The target is a STAS domain-containing protein from Planctomycetaceae. The site is the end of a helix and the loop after it, flanked by a strand, a second helix and a few residues near the N-terminus.

Target sequence: MVENLEIFEVEVSAPNLVVVPQGSTLQFLYSNVQTESNKVLRLFDAPEIKNVIIDLSKVDYLDSIIIGSIIRLLQRARQTGGQAVFCNACENMQNILKCIKVGSLWPLFETREEAIAAINAN

Starting nanobody (VHH): QLQLVESGGGLVQAGGSMRLSCAASGSISDYLMGWHRQAPGKQRELVAAIIDEFTFYDDSVKGRFTISRDNTKNTVYLQMNSLKVEDTAVYYCARGGPGGGRGYPYWGQGTQVTVSS

Computed backbone of the complex, before any changes:
């Protein structure tokens, strides 16, 4: 049990889930990353949650452990028929997403507002 | 078979408060728990849900209703404040399935809430 989420800040506004990564595993224990990501994944047990927006506004780098957790969230939303997108990536994060070819799989918007608008239009 | 039993419903004046309880015959600790309601002639709709420390609310009840739970008593609560006539409905407690499954396979019998003007 994690009393508060340190690695991911989560904002719930059904049907949208906004997840804000706070940093990389060097700042956190590896077991806490898995525990927090599993807690966030369980939000999709609620049928009221459909879409996930990954807001990268707090980070300029993410390691493969955190990126892997984020991919699990994006895949879970898509598997349930919802939409999954990124927003607010700085230049470094955009380059990282390109290098690992994640950007071709999920859209990236400049702002959270644009991401929400795009989800609402579909 | 898991049993969910709602209680605490009844008649209340508009503007008043009421607390619903849902006693479960088994553990609720690791499960999505929810309150739904169904008004006459309408489809059942979510009111509030809770999983771990996360809570969800329908927009029509935000700021007025609070879902909570006591895992040691296997009980879920719905505190309803500032009640309106539109809140009149049968309120159902529901529990989710094992992790990774969506929705609510387990339902209680419901408790009537009637808000009079």
């Amino acid at each position: 049990m994690v009393e508060n989420l340190e690695i991911f800040e989560v904002e719930v506004s059904a049907p949208n889930l906004v997840v804000v990564p706070q940093g990389s595993t060097l700042q956190f224990l590896y077991s806490n990353v898995q525990t927090e990501s599993n807690k966030v994944l369980r939000l999709f047990d609620a049928p009221e949650i459909k879409n996930v927006i990954i807001d990268l506004s707090k980070v300029d780098y993410l390691d493969s452990i955190i990126i892997g957790s984020i991919i699990r969230l994006l895949q879970r939303a898509r598997q349930t028929g919802g939409q999954a997108v990124f927003c607010n990536a700085c230049e470094n994060m955009q380059n990282i997403l390109k290098c690992i070819k994640v950007g071709s799989l999920w859209p990236l918007f400049e702002t959270r507002e644009e991401a929400i608008a795009a989800i609402n239009a579909n | 078979q898991l049993q969910l039993v709602e209680s605490g419903g009844g008649l209340v004046q508009a503007g008043g408060s009421m607390r619903l309880s849902c006693a479960a015959s088994g553990s609720i600790s690791d499960y999505l728990m929810g309150w739904h309601r169904q008004a006459p002639g309408k489809q059942r709709e979510l009111v509030a849900a809770i999983i771990d420390e996360f809570t969800f609310y329908d927009d029509s009840v935000k700021g007025r209703f609070t879902i909570s739970r006591d895992n040691t008593k296997n009980t879920v609560y719905l505190q309803m404040n500032s009640l309106k006539v539109e809140d009149t409905a049968v309120y159902y407690c529901a529990r989710g399935g094992p992790g990774g499954g969506r929705g609510y396979p387990y339902w209680g019998q419901g408790t009537q809430v009637t808000v009079s003007s």

All structures and binding outcomes here come from computation, and none has been measured. Numbering runs sequentially along each chain rather than following an antibody scheme. Mutations are always in the nanobody, and each mutant is built from and compared with the working design, meaning the best one so far.

The first mutant combines I51V in CDR2 with Y104R in CDR3. I51 rests against target R42, and Y104 against target P47. Following these mutations, the target is predicted to be bound far less well, and no reliable binding mode emerges. Lost packing at either position could be responsible.

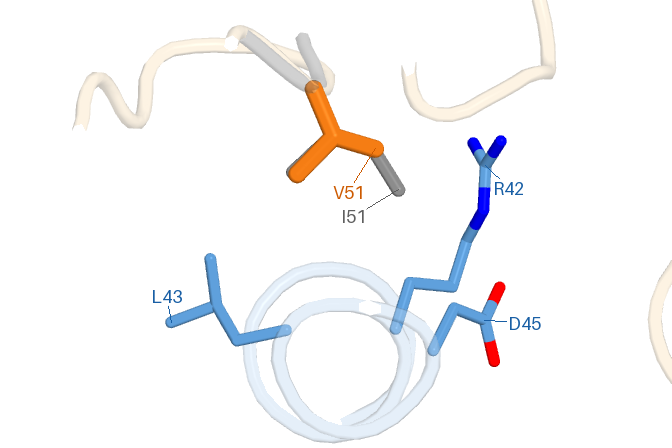
I51V near target R42, L43 and D45, with the old side chain gray, the new one orange and target residues blue. Throughout, dashed lines are the polar contacts of just the one model drawn; the text follows the consensus of the predictions, so the two can differ.

Next come G99R and R102F, both in CDR3. G99 only grazes target D45, while R102 hydrogen-bonds to the backbone of target F44, P47 and I49 and leans on P47 and T80. The pair is predicted to weaken binding greatly, leaving the nanobody's placement uncertain. Phenylalanine cannot make arginine's side-chain hydrogen bonds, a plausible cause, though G99R may contribute.

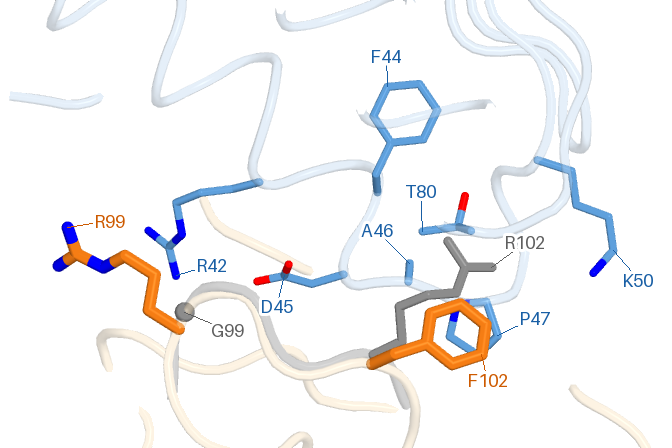
R102F and G99R with target R42, F44, D45, P47 and T80.

I51L and F54T alter CDR2, where I51 meets target R42 and F54 covers target V10 and L43. Predicted affinity falls steeply, and no convincing complex forms. Threonine may be too small and polar for that hydrophobic patch, but I51L is not tested separately.

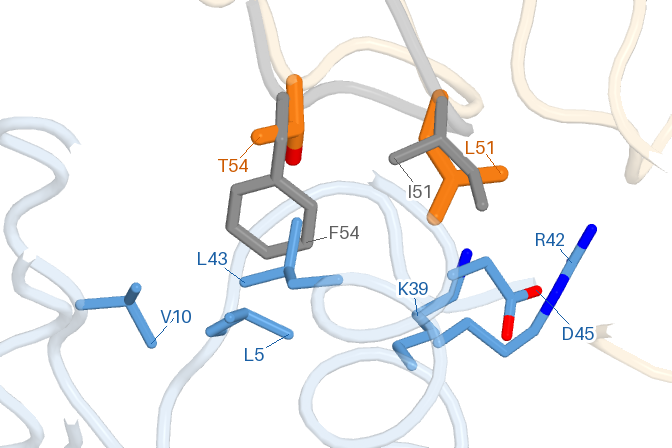
F54T and I51L with target L5, V10, R42 and L43.

Y104F removes only the hydroxyl from the ring lying on target P47. The computed effect on binding is strongly unfavorable, with no dependable pose. Ring packing doesn't explain this, so the hydroxyl may have a polar role that the starting contacts don't show.

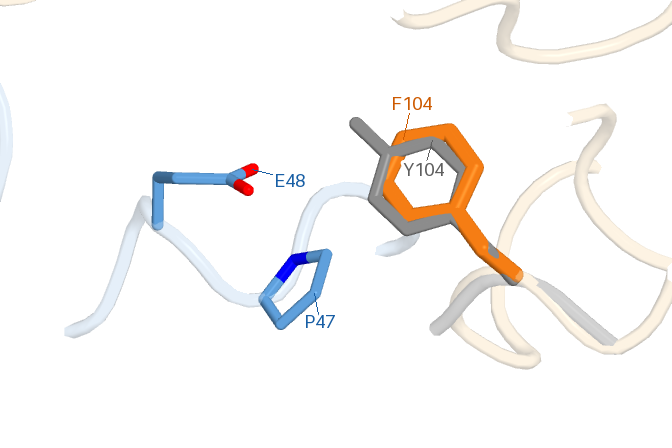
Y104F beside target P47 and E48.

P105D changes a CDR3 residue with no consistent target contact. In predicted binding, the mutant roughly matches the working design. Aspartate makes no lasting contact either, probably why it matters so little. The starting sequence remains the working design.

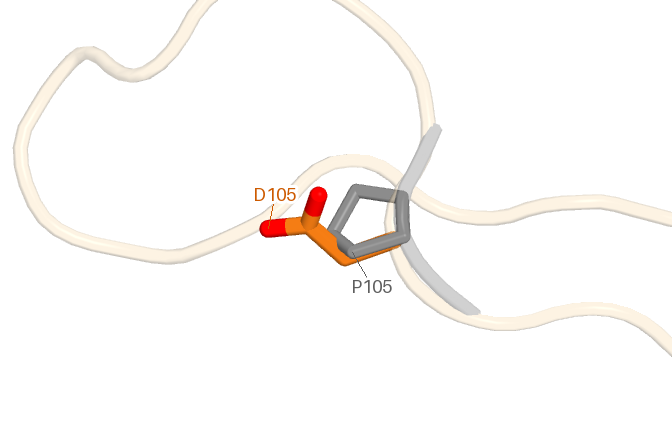
P105D, with no target residue near enough to draw.

F54Y adds a hydroxyl to the ring that sits on target V10 and L43. Put simply, the nanobody is expected to stick less tightly. Its pose is uncertain, but a polar group would plausibly be costly to bury among those hydrophobic side chains.

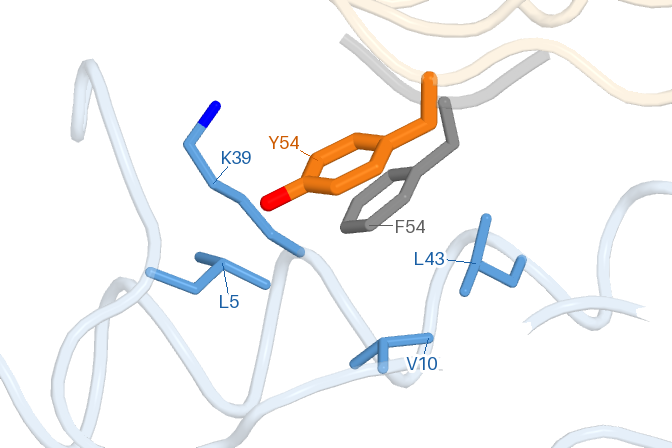
F54Y near target L5, V10, K39 and L43.

R102W replaces the arginine that bonds to the target backbone at F44, P47 and I49. With this mutation, the target is predicted to be bound much more weakly, and there is no trustworthy pose. Arginine can donate hydrogen bonds to several carbonyls at once, and aromatic bulk is apparently no substitute.

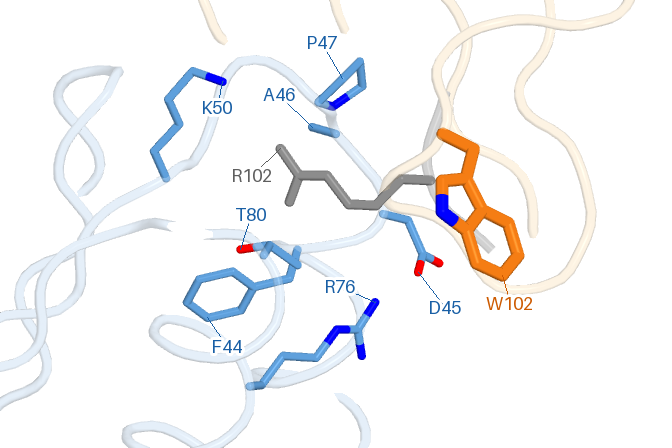
R102W with target F44, A46, P47, R76 and T80.

Y104I puts a branched aliphatic side chain in place of the tyrosine on target P47. The calculation predicts much weaker binding, without a settled complex. Taken with Y104F, this suggests that hydrophobicity alone is not enough here.

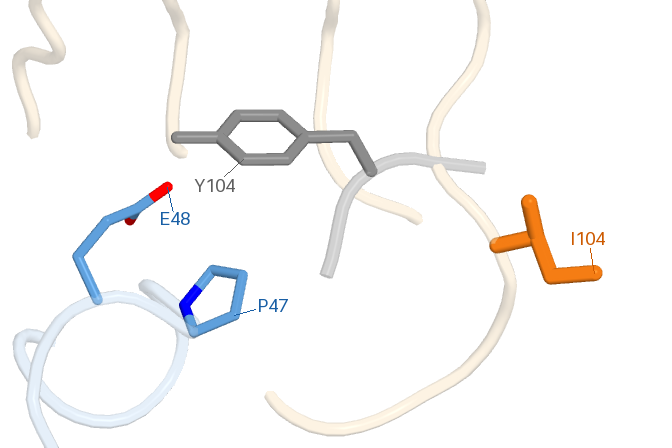
Y104I next to target P47 and E48.

L32K in CDR1 comes with G103Y in CDR3. L32 touches target A46, and G103 shares a backbone-to-backbone hydrogen bond with target D45. Modelled affinity drops sharply, and the pose is unresolved. Lysine may bury a charge, or tyrosine may disrupt the close approach of the backbones.

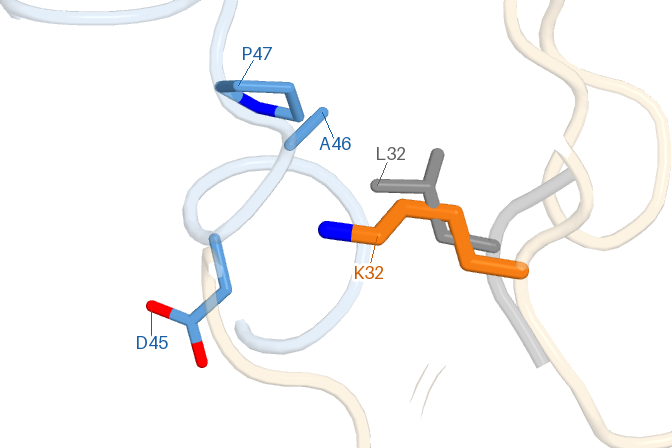
L32K by target D45, A46 and P47.

G99P is paired with P105D, replacing the glycine that brushes target D45 and the proline with no steady partner. The predicted effect on binding is strongly favorable, and this becomes the working design. P99 now presses against target R42. Nanobody I51 gains contact with target D45, the G101 backbone bonds to target R76, and R102 adds a bond to the backbone of target A46. Since P105D alone is neutral, G99P is the likelier driver, perhaps through packing and a stiffer CDR3, though the two may cooperate.

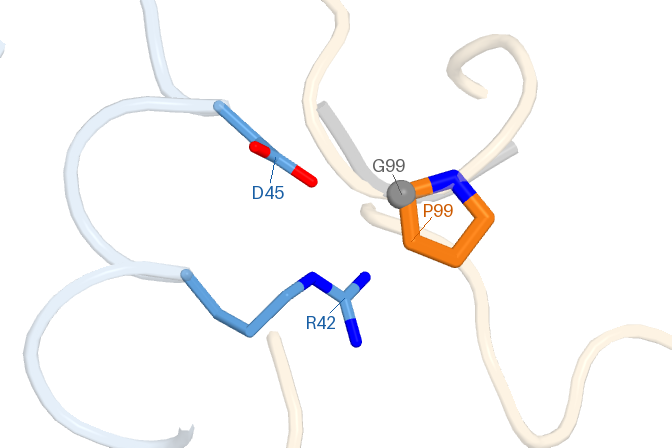
G99P with target R42 and D45.

L32F enlarges the side chain resting on target A46. The mutant falls short of the new working design in predicted binding. F32 reaches target D45, A46 and P47, but the contacts just gained by nanobody I51, G101 and R102 disappear. The ring may gain its own contacts by pushing its neighbors out of position.

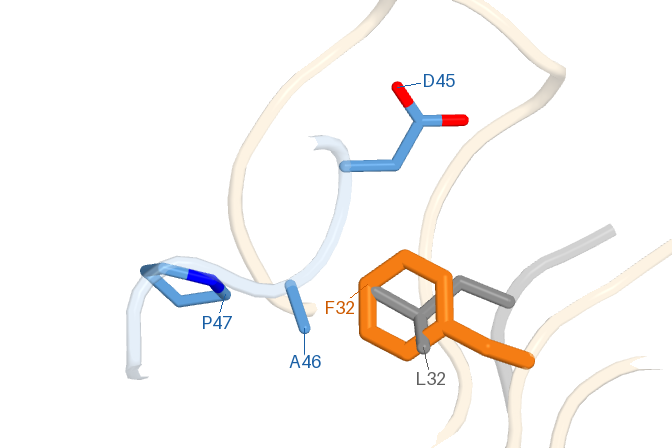
L32F alongside target D45, A46 and P47.

D30E lengthens a CDR1 residue whose backbone hydrogen-bonds to target R42. In short, the nanobody is expected to hold on about as before, and the mutation is not kept. E30 makes the same bond, which presumably depends little on side-chain length.

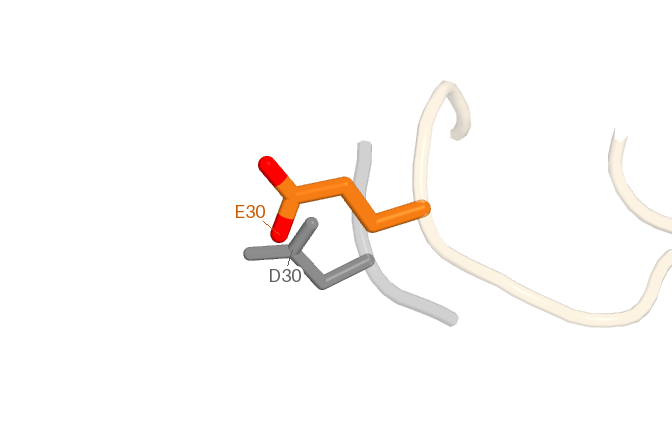
D30E, with no target residue close enough to appear.

G100L and R102Y both fall in CDR3. The G100 backbone bonds to target D45 and R76, while R102 bonds to the backbone of target F44, A46, P47 and I49. Following these mutations, predicted binding is far poorer, with no credible pose. Losing the arginine could suffice, so the cost of G100L is unknown.

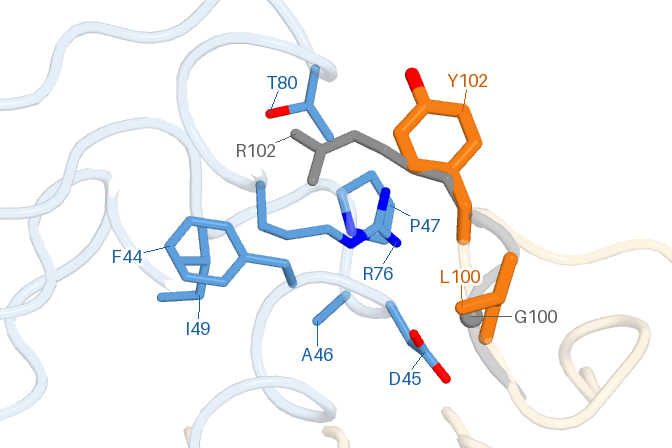
R102Y and G100L with target F44, D45, P47, I49 and R76.

L32D and P99S replace the leucine on target A46 and the proline on target R42. Together they are predicted to weaken binding severely, and no clear binding mode remains. Aspartate near target D45 may be repelled, and serine may loosen CDR3.

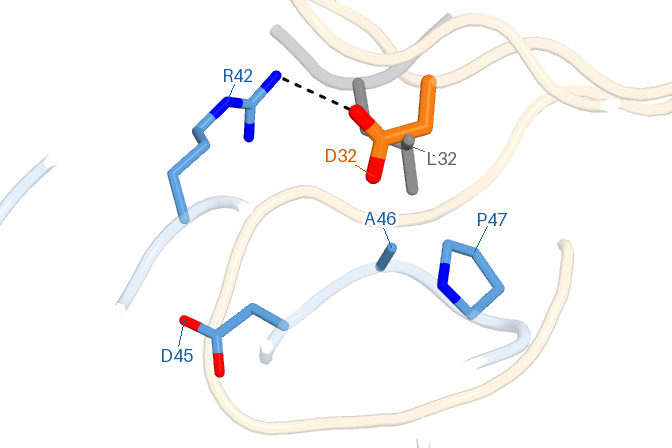
L32D near target R42, D45, A46 and P47.

D52T accompanies P99Y. D52, in CDR2, skims target K39 and R42, while P99 lies against R42. Predicted affinity is roughly maintained, and neither mutation is carried forward. T52 just reaches target L43, and Y99 has no stable partner. Nanobody I51 shifts from target R42 and D45 to L43, L32 gains target D45, F56 gains target A14, and framework L46 loses target E48. Gains and losses seem to cancel, so proline is not indispensable in this combination.

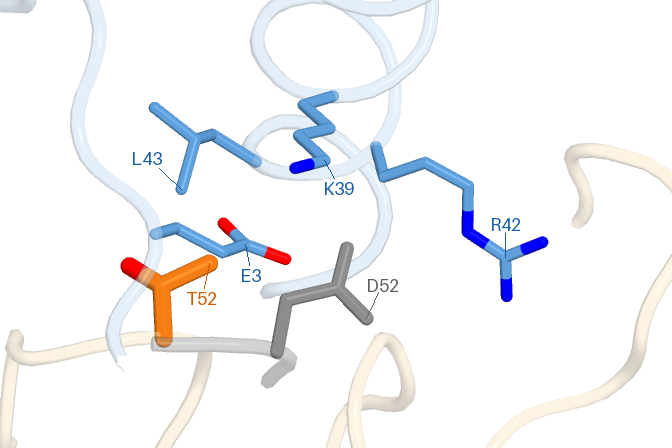
D52T with target E3, K39, R42 and L43.

F54L replaces a ring that now contacts target L5, V10, K39 and L43. The computed effect on binding is favorable, and the mutation joins the working design. L54 keeps all those partners except V10. Nanobody E53 settles against target K39, and nanobody H36 and Y104 hydrogen-bond to target E48. A smaller but still hydrophobic side chain may let the interface seat better.

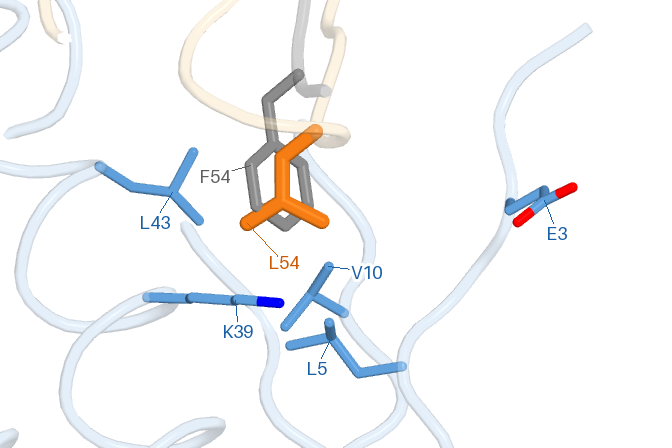
F54L among target L5, V10, K39 and L43.

I51F and G103L add bulk where I51 meets target R42 and D45 and where G103 bonds to the D45 backbone. This mutant underperforms the working design in predicted binding. The nanobody adopts a different pose, with F51 on target G68, I71 and R72, and L103 on target S64 and I100. The original fit probably lacks room for one or both.

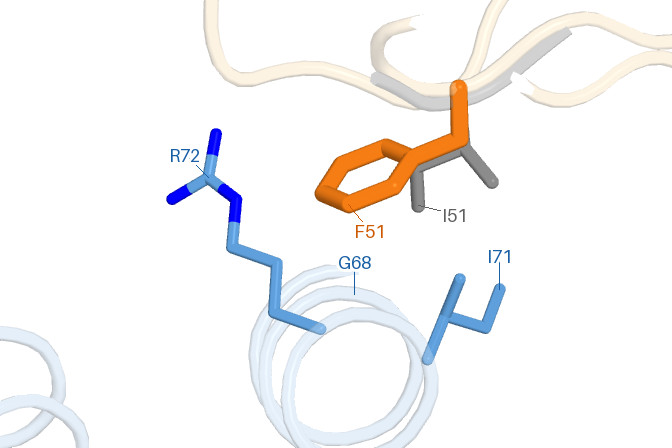
I51F with target G68, I71 and R72.

F56W in CDR2 comes with G101E in CDR3. F56 lies across target V12, L43, A46 and I49, while G101 now only brushes target F44, D45 and R76. Simply put, the nanobody is predicted to stick more tightly, and both mutations are kept. W56 retains those partners and adds packing and a hydrogen bond with target E48, whereas E101 hardly reaches target D45. Nanobody H36, I51 and L54 lose target E48, D45 and K39, respectively. The larger ring with its NH donor is a plausible cause, but neither mutation is tested alone.

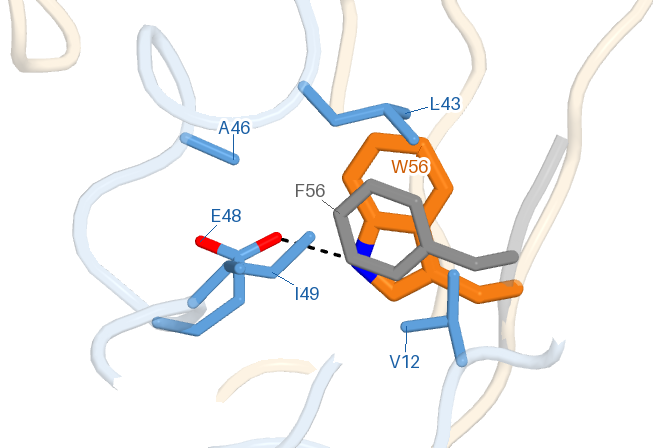
F56W with target V12, L43, A46, E48 and I49.

P99S and E101N replace the proline against target R42 and the glutamate at the edge of target D45. Following these mutations, the target is predicted to be bound less well, so neither is kept. S99 both touches and hydrogen-bonds to R42, and N101 still grazes D45. However, nanobody L32 loses target D45, and R102 loses its bond to target A46. A looser loop or the missing charge may outweigh the new hydrogen bond.

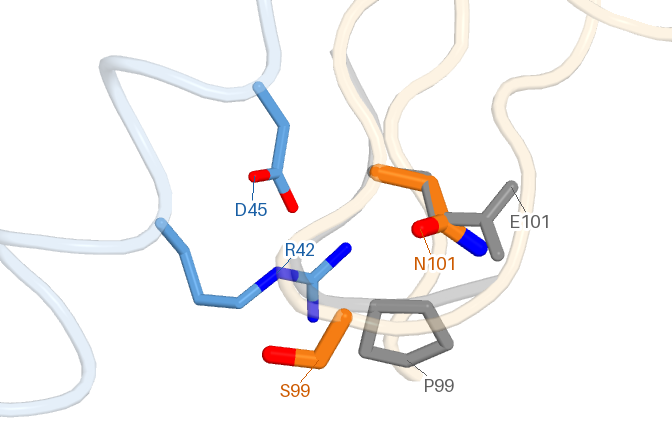
P99S and E101N near target R42 and D45.

The best design overall carries F54L, F56W, G99P, G101E and P105D. It is predicted to bind far better than the start, with a confidently modelled interface.

Final sequence: QLQLVESGGGLVQAGGSMRLSCAASGSISDYLMGWHRQAPGKQRELVAAIIDELTWYDDSVKGRFTISRDNTKNTVYLQMNSLKVEDTAVYYCARGGPPGERGYDYWGQGTQVTVSS

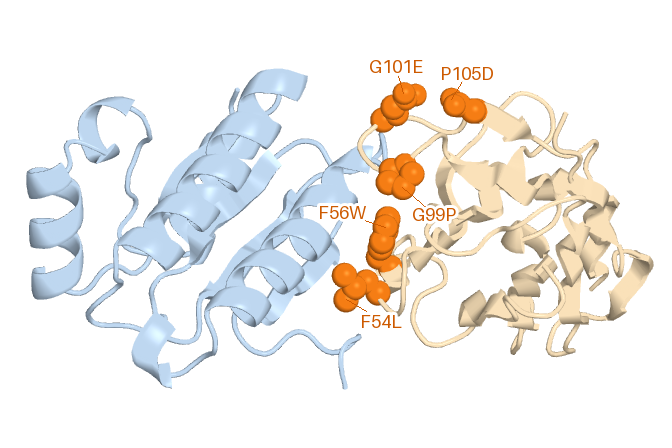
The whole final complex, with the target pale blue, the nanobody pale orange and side chains that differ from the start as orange spheres.

For this target, the predictions favor a CDR3 that grips the helix end and its loop through hydrogen bonds. That means arginine at nanobody position 102 for the target backbone, and tyrosine at 104 for target P47 and E48. Glycines at 100 and 103 make backbone bonds and look worth keeping, although neither is changed alone. Proline at 99, against target R42, is the best-supported choice there.

Beside that grip, the predictions favor closely sized hydrophobic residues on the nanobody: leucine at 32 and 54, isoleucine at 51, and tryptophan at 56, tested together with glutamate at 101. Positions 30 and 105 tolerate the changes tried. The predictions argue against aromatics at 102, losing the hydroxyl at 104, polar groups at 54, extra bulk or probably charge at 32, and enlarging 51 and 103 together.